# Designing a minibinder for a Hint domain protein

An isoleucine marks this site, offering a hydrophobic side chain in a loop rich in charged residues. It belongs to the target, a Hedgehog/Intein (Hint) domain-containing protein from Rhodobacterales.

Target sequence: MNLCFAAGTMIATPEGEAAVETLAIGDRVRTADGRDVAVKWLGVQTHRAAAVNLPLPESAQPVRIRAGALGGGLPHSDLTVTATHGMVLDGMVINASALVNGDTIDFVPLSELEDSITVYHIKTENHDVILANGAPAETFLDAAGRAAFDNYQEYLDLYGAERIIPEMRMPRISTARLVPQAIKDRLAPGDTGAATHITDRPLRRTA

Starting 81-residue binder: QNFKKLDEMSIREGGYHYVFNVVEDEDGNLILLVYVYKIDPKTGELKFVKEFQIPLKDDELTIYILLAKAYKKIAKYLKSQ

Predicted structure:
Amino acid sequence: MNLCFAAGTMIATPEGEAAVETLAIGDRVRTADGRDVAVKWLGVQTHRAAAVNLPLPESAQPVRIRAGALGGGLPHSDLTVTATHGMVLDGMVINASALVNGDTIDFVPLSELEDSITVYHIKTENHDVILANGAPAETFLDAAGRAAFDNYQEYLDLYGAERIIPEMRMPRISTARLVPQAIKDRLAPGDTGAATHITDRPLRRTA
Amino acid sequence: QNFKKLDEMSIREGGYHYVFNVVEDEDGNLILLVYVYKIDPKTGELKFVKEFQIPLKDDELTIYILLAKAYKKIAKYLKSQ
């Protein structure tokens, strides 16, 4: 499962912002480059996170990006996405898991997950960059496994079959080591609440 | 064939989709695997074209060095087609 936002994520629209779970087919969302594009499908998937404590695939554990963690005051509020969801930084699509720093950007601890988590997948006509809590993030990219969505039958009723959306020309970085150091330096924790002293402690006080 | 995948990136350019995997073989040698796919302009489907295996040193694990090494091989291959 890829490219999903947690319920409550605010998606930029021509009128402001709307919670992802309230979007309907035909609604318009605003791209990072200022275009307005129609939602073609909203995929919904519910995962039962609390019932399973076996080795989870990385895509099953969401990543939380705290407000401001990406620089420039963005995201404007805490943003939770699936681990392989691409955030767009400096002309690159970077998996949220590749941005994890153990502090302001980290996997959501299993103890904080409800019995289930519902995530939403926004399909537009093309692979686009939209704003999620104000931060640039990718839309649906054609991938195997759309059948895993709770409402896959709705997709088939509308479109008949899956079709391939061409991926944007930006590089996609899937692992942390390949993220440019200039980006990593910009994402260093800025709101630890402590004095400005830098520590080697692996754990900071944040959610 | 017994590779441990360590890193991945991809890029699309000029009607091609390139996947770059940094892998480690059983002896601990680092290798850049480059997969070249042609994008069908009508359907967007990916058709496999070529794989390259490029030896890497430990200090070559940056996006810019990986791209430079890969594009050198890709450019040579595409000119020969």

All structures and outcomes here are computed, and none has been confirmed by experiment.

The binder's first strand pairs with target Arg172 and Ser174, on either side of that isoleucine, Ile173. Each candidate edits the template, meaning the best binder so far.

## The first strand and the helix

Is there any binding benefit from leucine 6 to methionine with glutamate 8 to isoleucine?

Result: None; the pair is a predicted liability. In the template's first strand, Leu6 grazes target Thr175 and Arg177, while Glu8 hydrogen-bonds to target Ser174 and Thr175. The candidate cannot be placed reliably, and neither edit can be singled out.

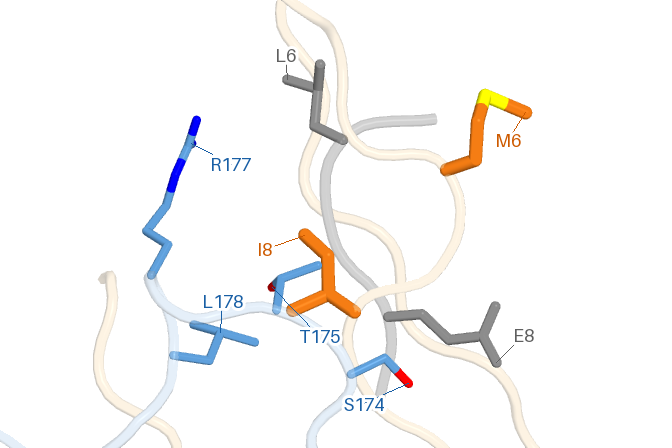
Leucine 6 to methionine and glutamate 8 to isoleucine, with old side chains gray, new ones orange, and target Ser174, Thr175, Arg177 and Leu178 blue. Throughout, dashed lines are the polar contacts of just the one model drawn; a bond that most other predictions lack is treated as absent in the text.

What happens to binding with leucine 6 to isoleucine?

Result: Predicted binding gets much weaker, and no dependable pose emerges. The faint contacts of binder Leu6 do not explain so large a loss.

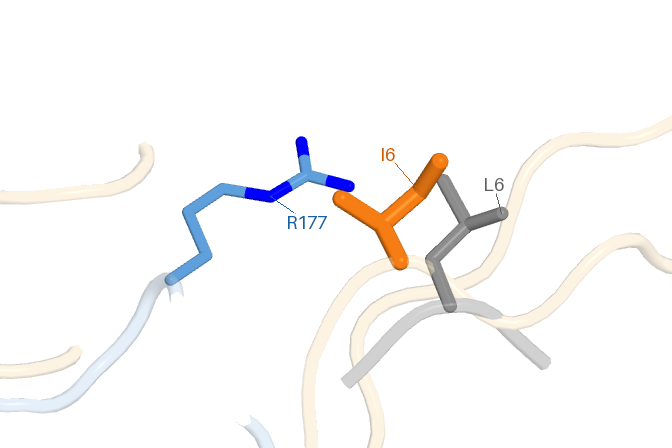
Leucine 6 to isoleucine, overlaid on the template's pose near target Arg177.

How does tyrosine 71 to arginine affect affinity?

Result: Modelled affinity increases, and this candidate becomes the template. Neither side chain holds a steady target contact from this helix position, so the contacts leave the gain unexplained.

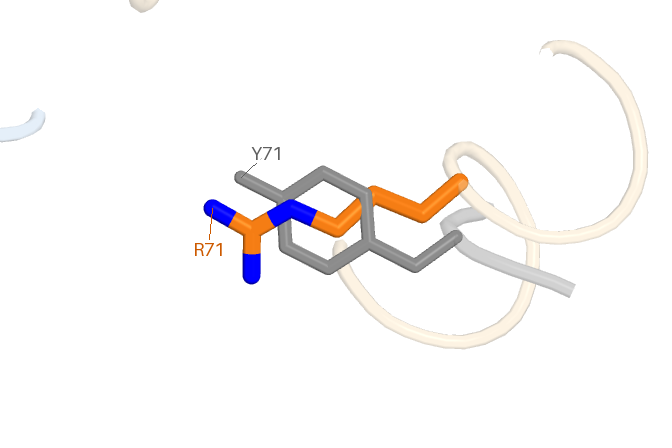
Tyrosine 71 to arginine, with no target residue close enough to draw.

True or false: serine 10 to glutamine with glycine 44 to valine would outperform the template?

Result: False; it is predicted to underperform badly. Binder Ser10 pairs backbone to backbone with target Arg172, and binder Gly44, in the fourth strand, brushes target Ile164. The candidate has no trustworthy pose. Valine may restrict a backbone shape that glycine allows, but either edit could be responsible.

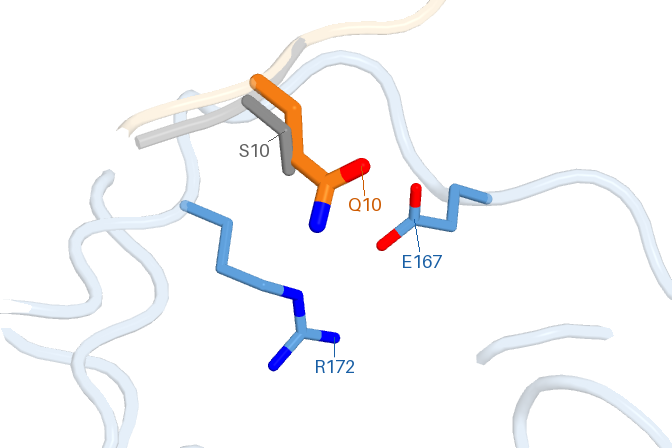
Serine 10 to glutamine, with target Glu167 and Arg172.

What does glutamate 13 to lysine do to affinity?

Result: It lowers predicted affinity. The first strand's light touch on target Arg169 disappears, plausibly because a positive lysine suits that neighbour less than a negative glutamate does.

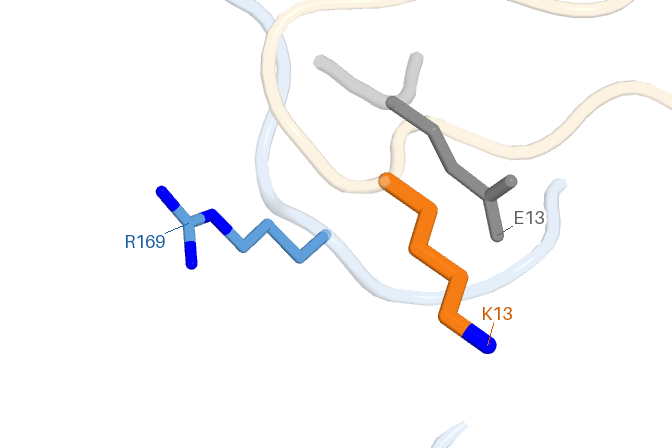
Glutamate 13 to lysine, with target Arg169.

## The strands and a connecting loop

True or false: aspartate 40 to asparagine makes a weaker binder?

Result: False; computed binding barely shifts, and the template stays. Charged or neutral, this third-strand residue has no lasting target contact.

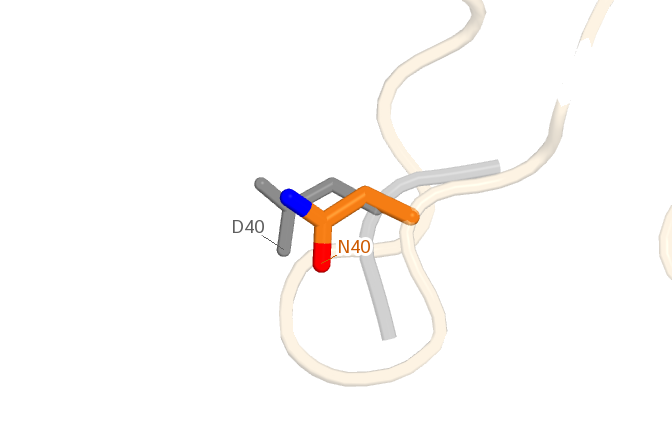
Aspartate 40 to asparagine, with no target residue near enough to show.

Does methionine 9 to phenylalanine bring any binding benefit?

Result: Yes, a predicted benefit, and the edit is kept. Both side chains rest against target Ile173 and Leu178, but the rigid ring may fit this hydrophobic patch better. The pose shifts: binder Ile63 gains target Leu178 and Pro180, binder Tyr64 gains target Met92, and binder Leu66 leaves target Leu178.

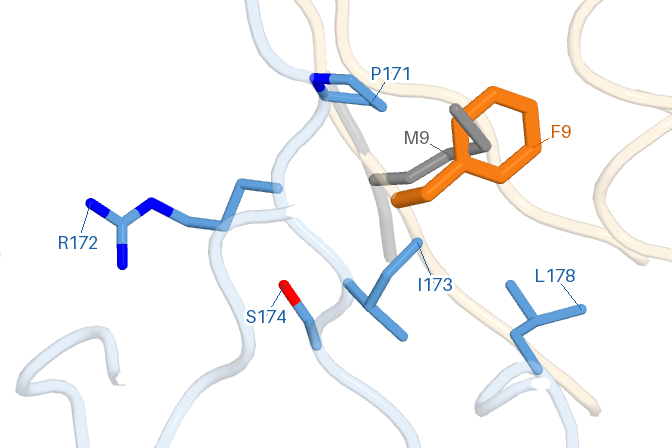
Methionine 9 to phenylalanine, with target Pro171 through Ser174 and Leu178.

What happens if we go with threonine 43 to aspartate?

Result: Predicted binding is roughly unchanged, so the edit is dropped. This loop residue skims target Ala144 and Glu162 before, and Glu162 and Arg163 after, without forming a salt bridge.

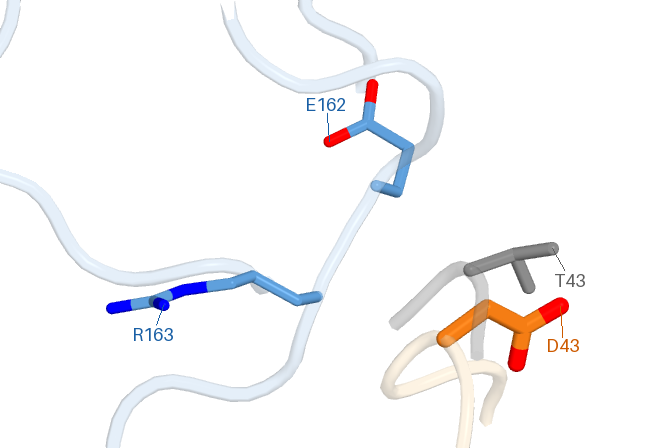
Threonine 43 to aspartate, with target Glu162 and Arg163.

## The helix and the sheet

What is the effect of isoleucine 63 to histidine on affinity?

Result: Expected affinity decreases sharply. From the binder's helix, Ile63 nestles against target Met92, Ile173, Leu178 and Pro180. With histidine the binder finds no convincing placement, suggesting that a polar ring suits this greasy surface poorly.

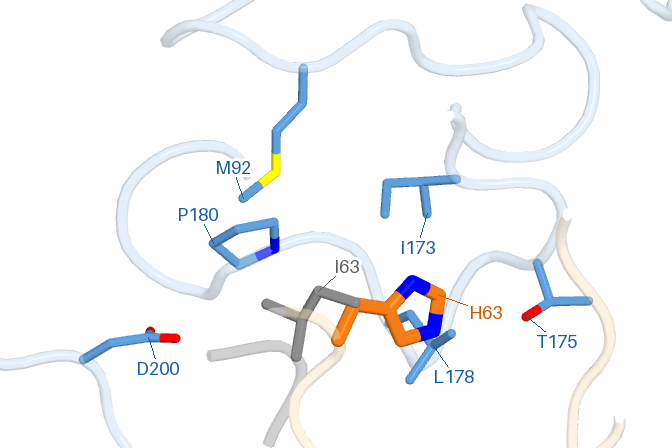
Isoleucine 63 to histidine, overlaid on the template's pose by target Met92, Ile173, Leu178 and Pro180.

True or false: leucine 30 to glutamine would beat the template?

Result: False; the two roughly tie in prediction, and leucine stays. Neither residue steadily engages the target from this third-strand position.

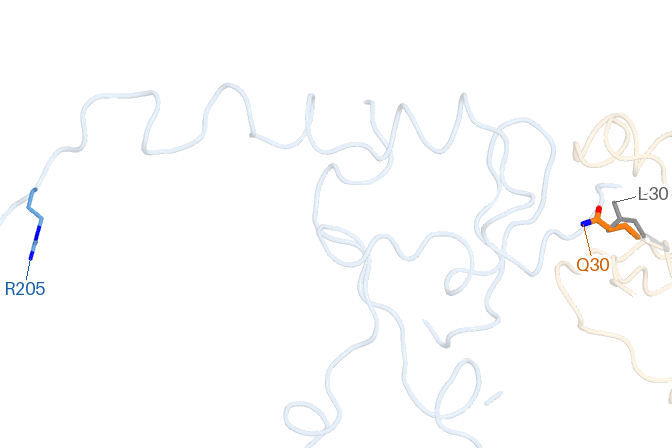
Leucine 30 to glutamine, with target Arg205.

What does isoleucine 63 to valine do to affinity?

Result: It lowers modelled affinity. Valine keeps target Leu178 and Pro180 but loses Met92 and Ile173. Though still hydrophobic, it is one carbon smaller and probably cannot span the patch.

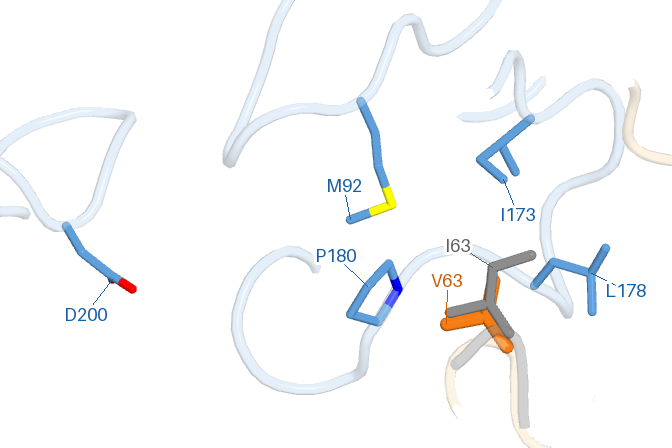
Isoleucine 63 to valine, with target Met92, Ile173, Leu178 and Pro180.

True or false: arginine 71 to alanine weakens binding?

Result: True; predicted binding becomes far weaker, with an uncertain pose. In the current template, Arg71 hydrogen-bonds to the backbone of target Arg169, which alanine's methyl group cannot do. That is probably only part of the reason, since the starting design docks with Tyr71 and no such bond.

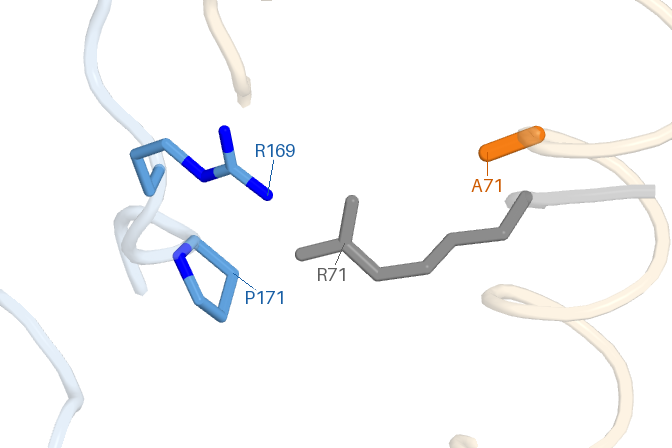
Arginine 71 to alanine, overlaid on the template's pose near target Arg169 and Pro171.

Is anything gained from isoleucine 11 to tryptophan?

Result: No predicted benefit or harm, and isoleucine stays. Binder Ile11 lies against target Pro171, whereas tryptophan only grazes Met170 and Pro171. Binder Phe9 also loses target Ile173, so the outcome is milder than the contacts suggest.

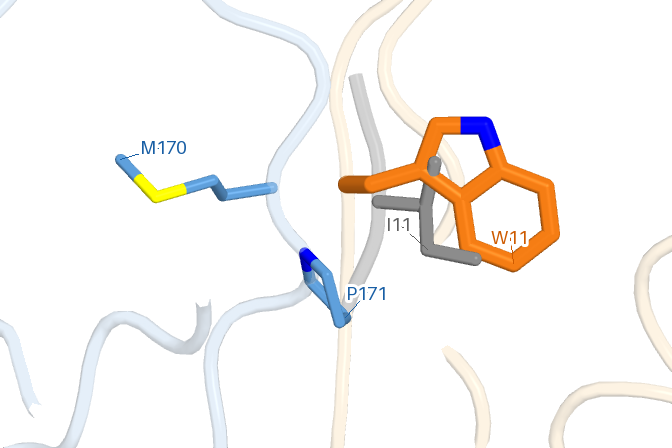
Isoleucine 11 to tryptophan, with target Met170 and Pro171.

## The binder's loops

What happens to binding with threonine 62 to glutamine?

Result: Computed binding gets much weaker, and the pose becomes unreliable. Binder Thr62, just before the helix, has no steady target contact that would explain this.

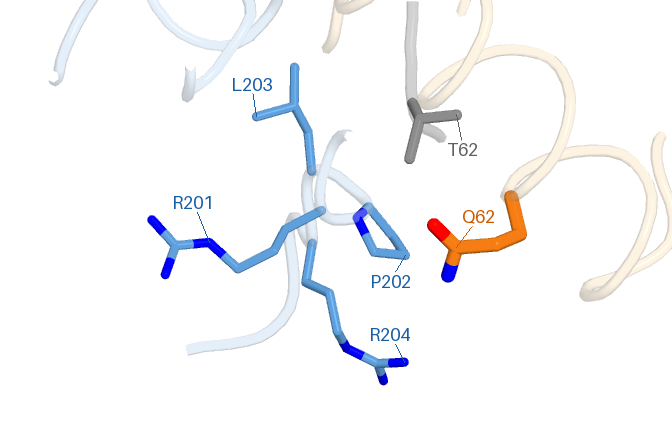
Threonine 62 to glutamine, overlaid on the template's pose near target Arg201 through Arg204.

How does lysine 42 to tyrosine affect affinity?

Result: There is no discernible predicted effect, and the template stands. Lysine brushes target Ala161, Glu162 and Arg163, and tyrosine the latter two. Such glancing contacts probably contribute little.

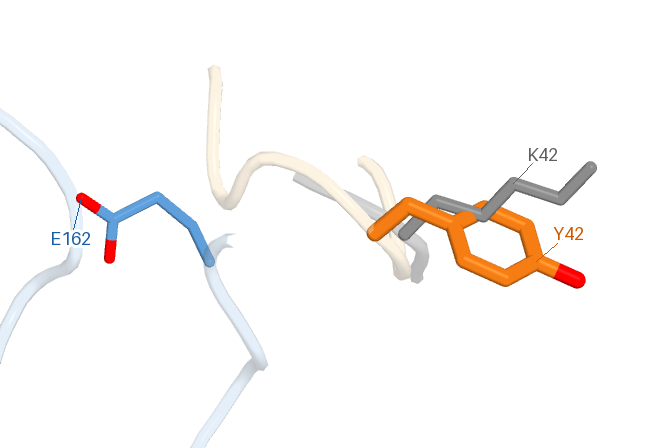
Lysine 42 to tyrosine near target Glu162, with the template overlaid on the candidate's pose.

True or false: leucine 61 to glutamine with threonine 62 to aspartate would outperform the template?

Result: True, as modelled, and both edits carry forward. Binder Leu61 only skims target Leu178 and Leu203, while the polar Gln61 hydrogen-bonds to target Arg177. Binder Asp62, like the threonine, has no steady partner. The new bond may help, but neither edit is tested alone.

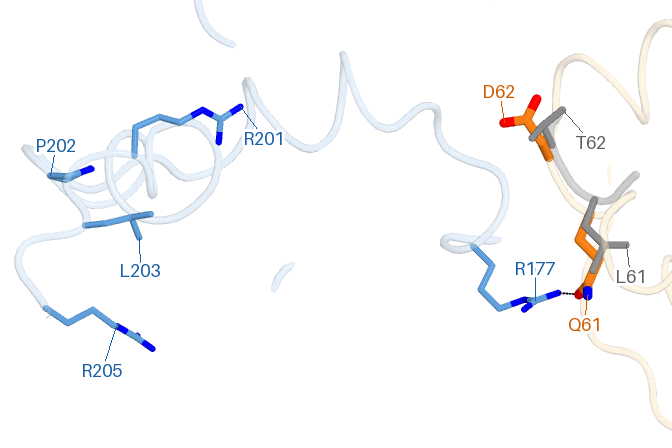
Leucine 61 to glutamine and threonine 62 to aspartate, with target Arg177, Arg201 and Leu203.

## The hydrophobic centre

What does isoleucine 63 to arginine do to affinity?

Result: It greatly lowers predicted affinity. Isoleucine's packing with target Ile173, Leu178 and Pro180 gives way to a different pose. There the arginine lies against target Leu141 and Glu167, makes a backbone hydrogen bond with Glu167 and a salt bridge with Asp142, and nears the like-charged Arg172. The hydrophobic patch probably cannot accommodate a charge, and the new contacts do not appear to compensate.

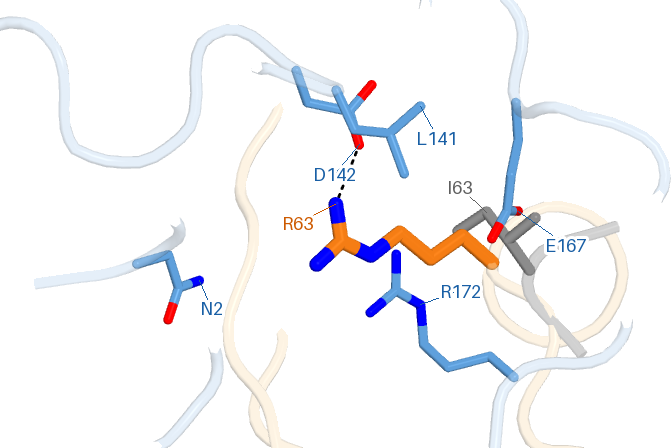
Isoleucine 63 to arginine, with target Leu141, Asp142, Glu167 and Arg172 and the template overlaid on the candidate's pose.

True or false: phenylalanine 9 to methionine with isoleucine 11 to glutamine makes a weaker binder?

Result: True; it is predicted to be far weaker. Binder Met9 keeps target Leu178 but loses Ile173. Binder Gln11 retains target Pro171 and adds a hydrogen bond to the backbone of target Arg169. Binder Ile63 loses target Leu178 and Pro180, and binder Tyr64 also loses Pro180. Undoing the earlier gain at position 9 probably contributes, while glutamine's share is unknown.

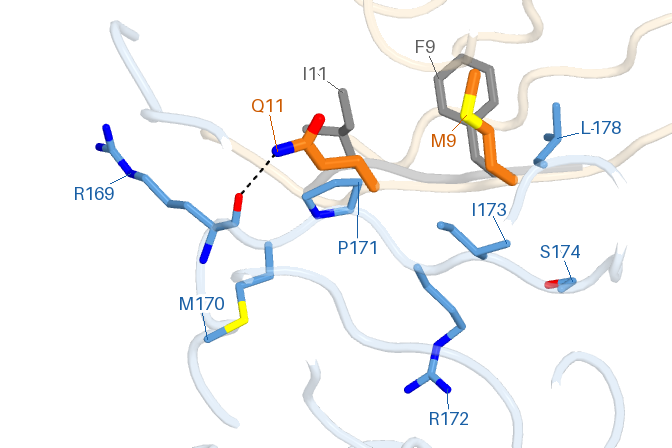
Phenylalanine 9 to methionine and isoleucine 11 to glutamine, with target Arg169, Pro171, Ile173 and Leu178.

## The whole interface

The best design combines methionine 9 to phenylalanine, leucine 61 to glutamine, threonine 62 to aspartate and tyrosine 71 to arginine. It is predicted to bind far better than the start, with a confidently modelled interface.

Final sequence: QNFKKLDEFSIREGGYHYVFNVVEDEDGNLILLVYVYKIDPKTGELKFVKEFQIPLKDDEQDIYILLAKARKKIAKYLKSQ

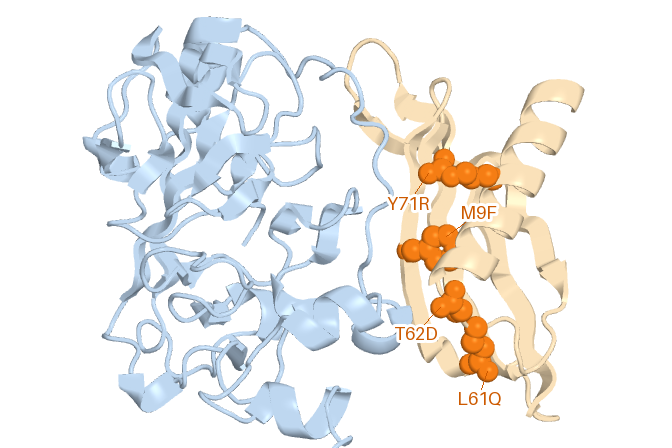
The final complex, with the target pale blue, the binder pale orange and side chains that differ from the start as orange spheres.

What does this target want from a binder?

The predictions favor a paired strand beside a hydrophobic cluster. Binder Glu8 and Ser10 bond to the backbone of target Ser174 and Arg172. Against target Ile173 and Leu178, phenylalanine is preferred to methionine at binder position 9, and isoleucine to valine, histidine or arginine at 63. Binder Ile11 and Leu67 cover target Pro171, while binder Tyr64 covers target Met92 and Pro180.

Around that cluster, the favored design is polar. Target Arg177 takes a salt bridge from binder Asp7 and a hydrogen bond from binder Gln61, introduced together with Asp62. Binder Arg12 and Glu13 meet target Glu167, and arginine fares best of the residues tried at binder position 71.

In the binder, the predictions argue against a smaller, polar or charged residue at 63, lysine at 13 and alanine at 71. The edits at 30, 40, 42 and 43 change little, but sparse contact does not make a position safe to edit: isoleucine at 6 and glutamine at 62 both carry large predicted costs.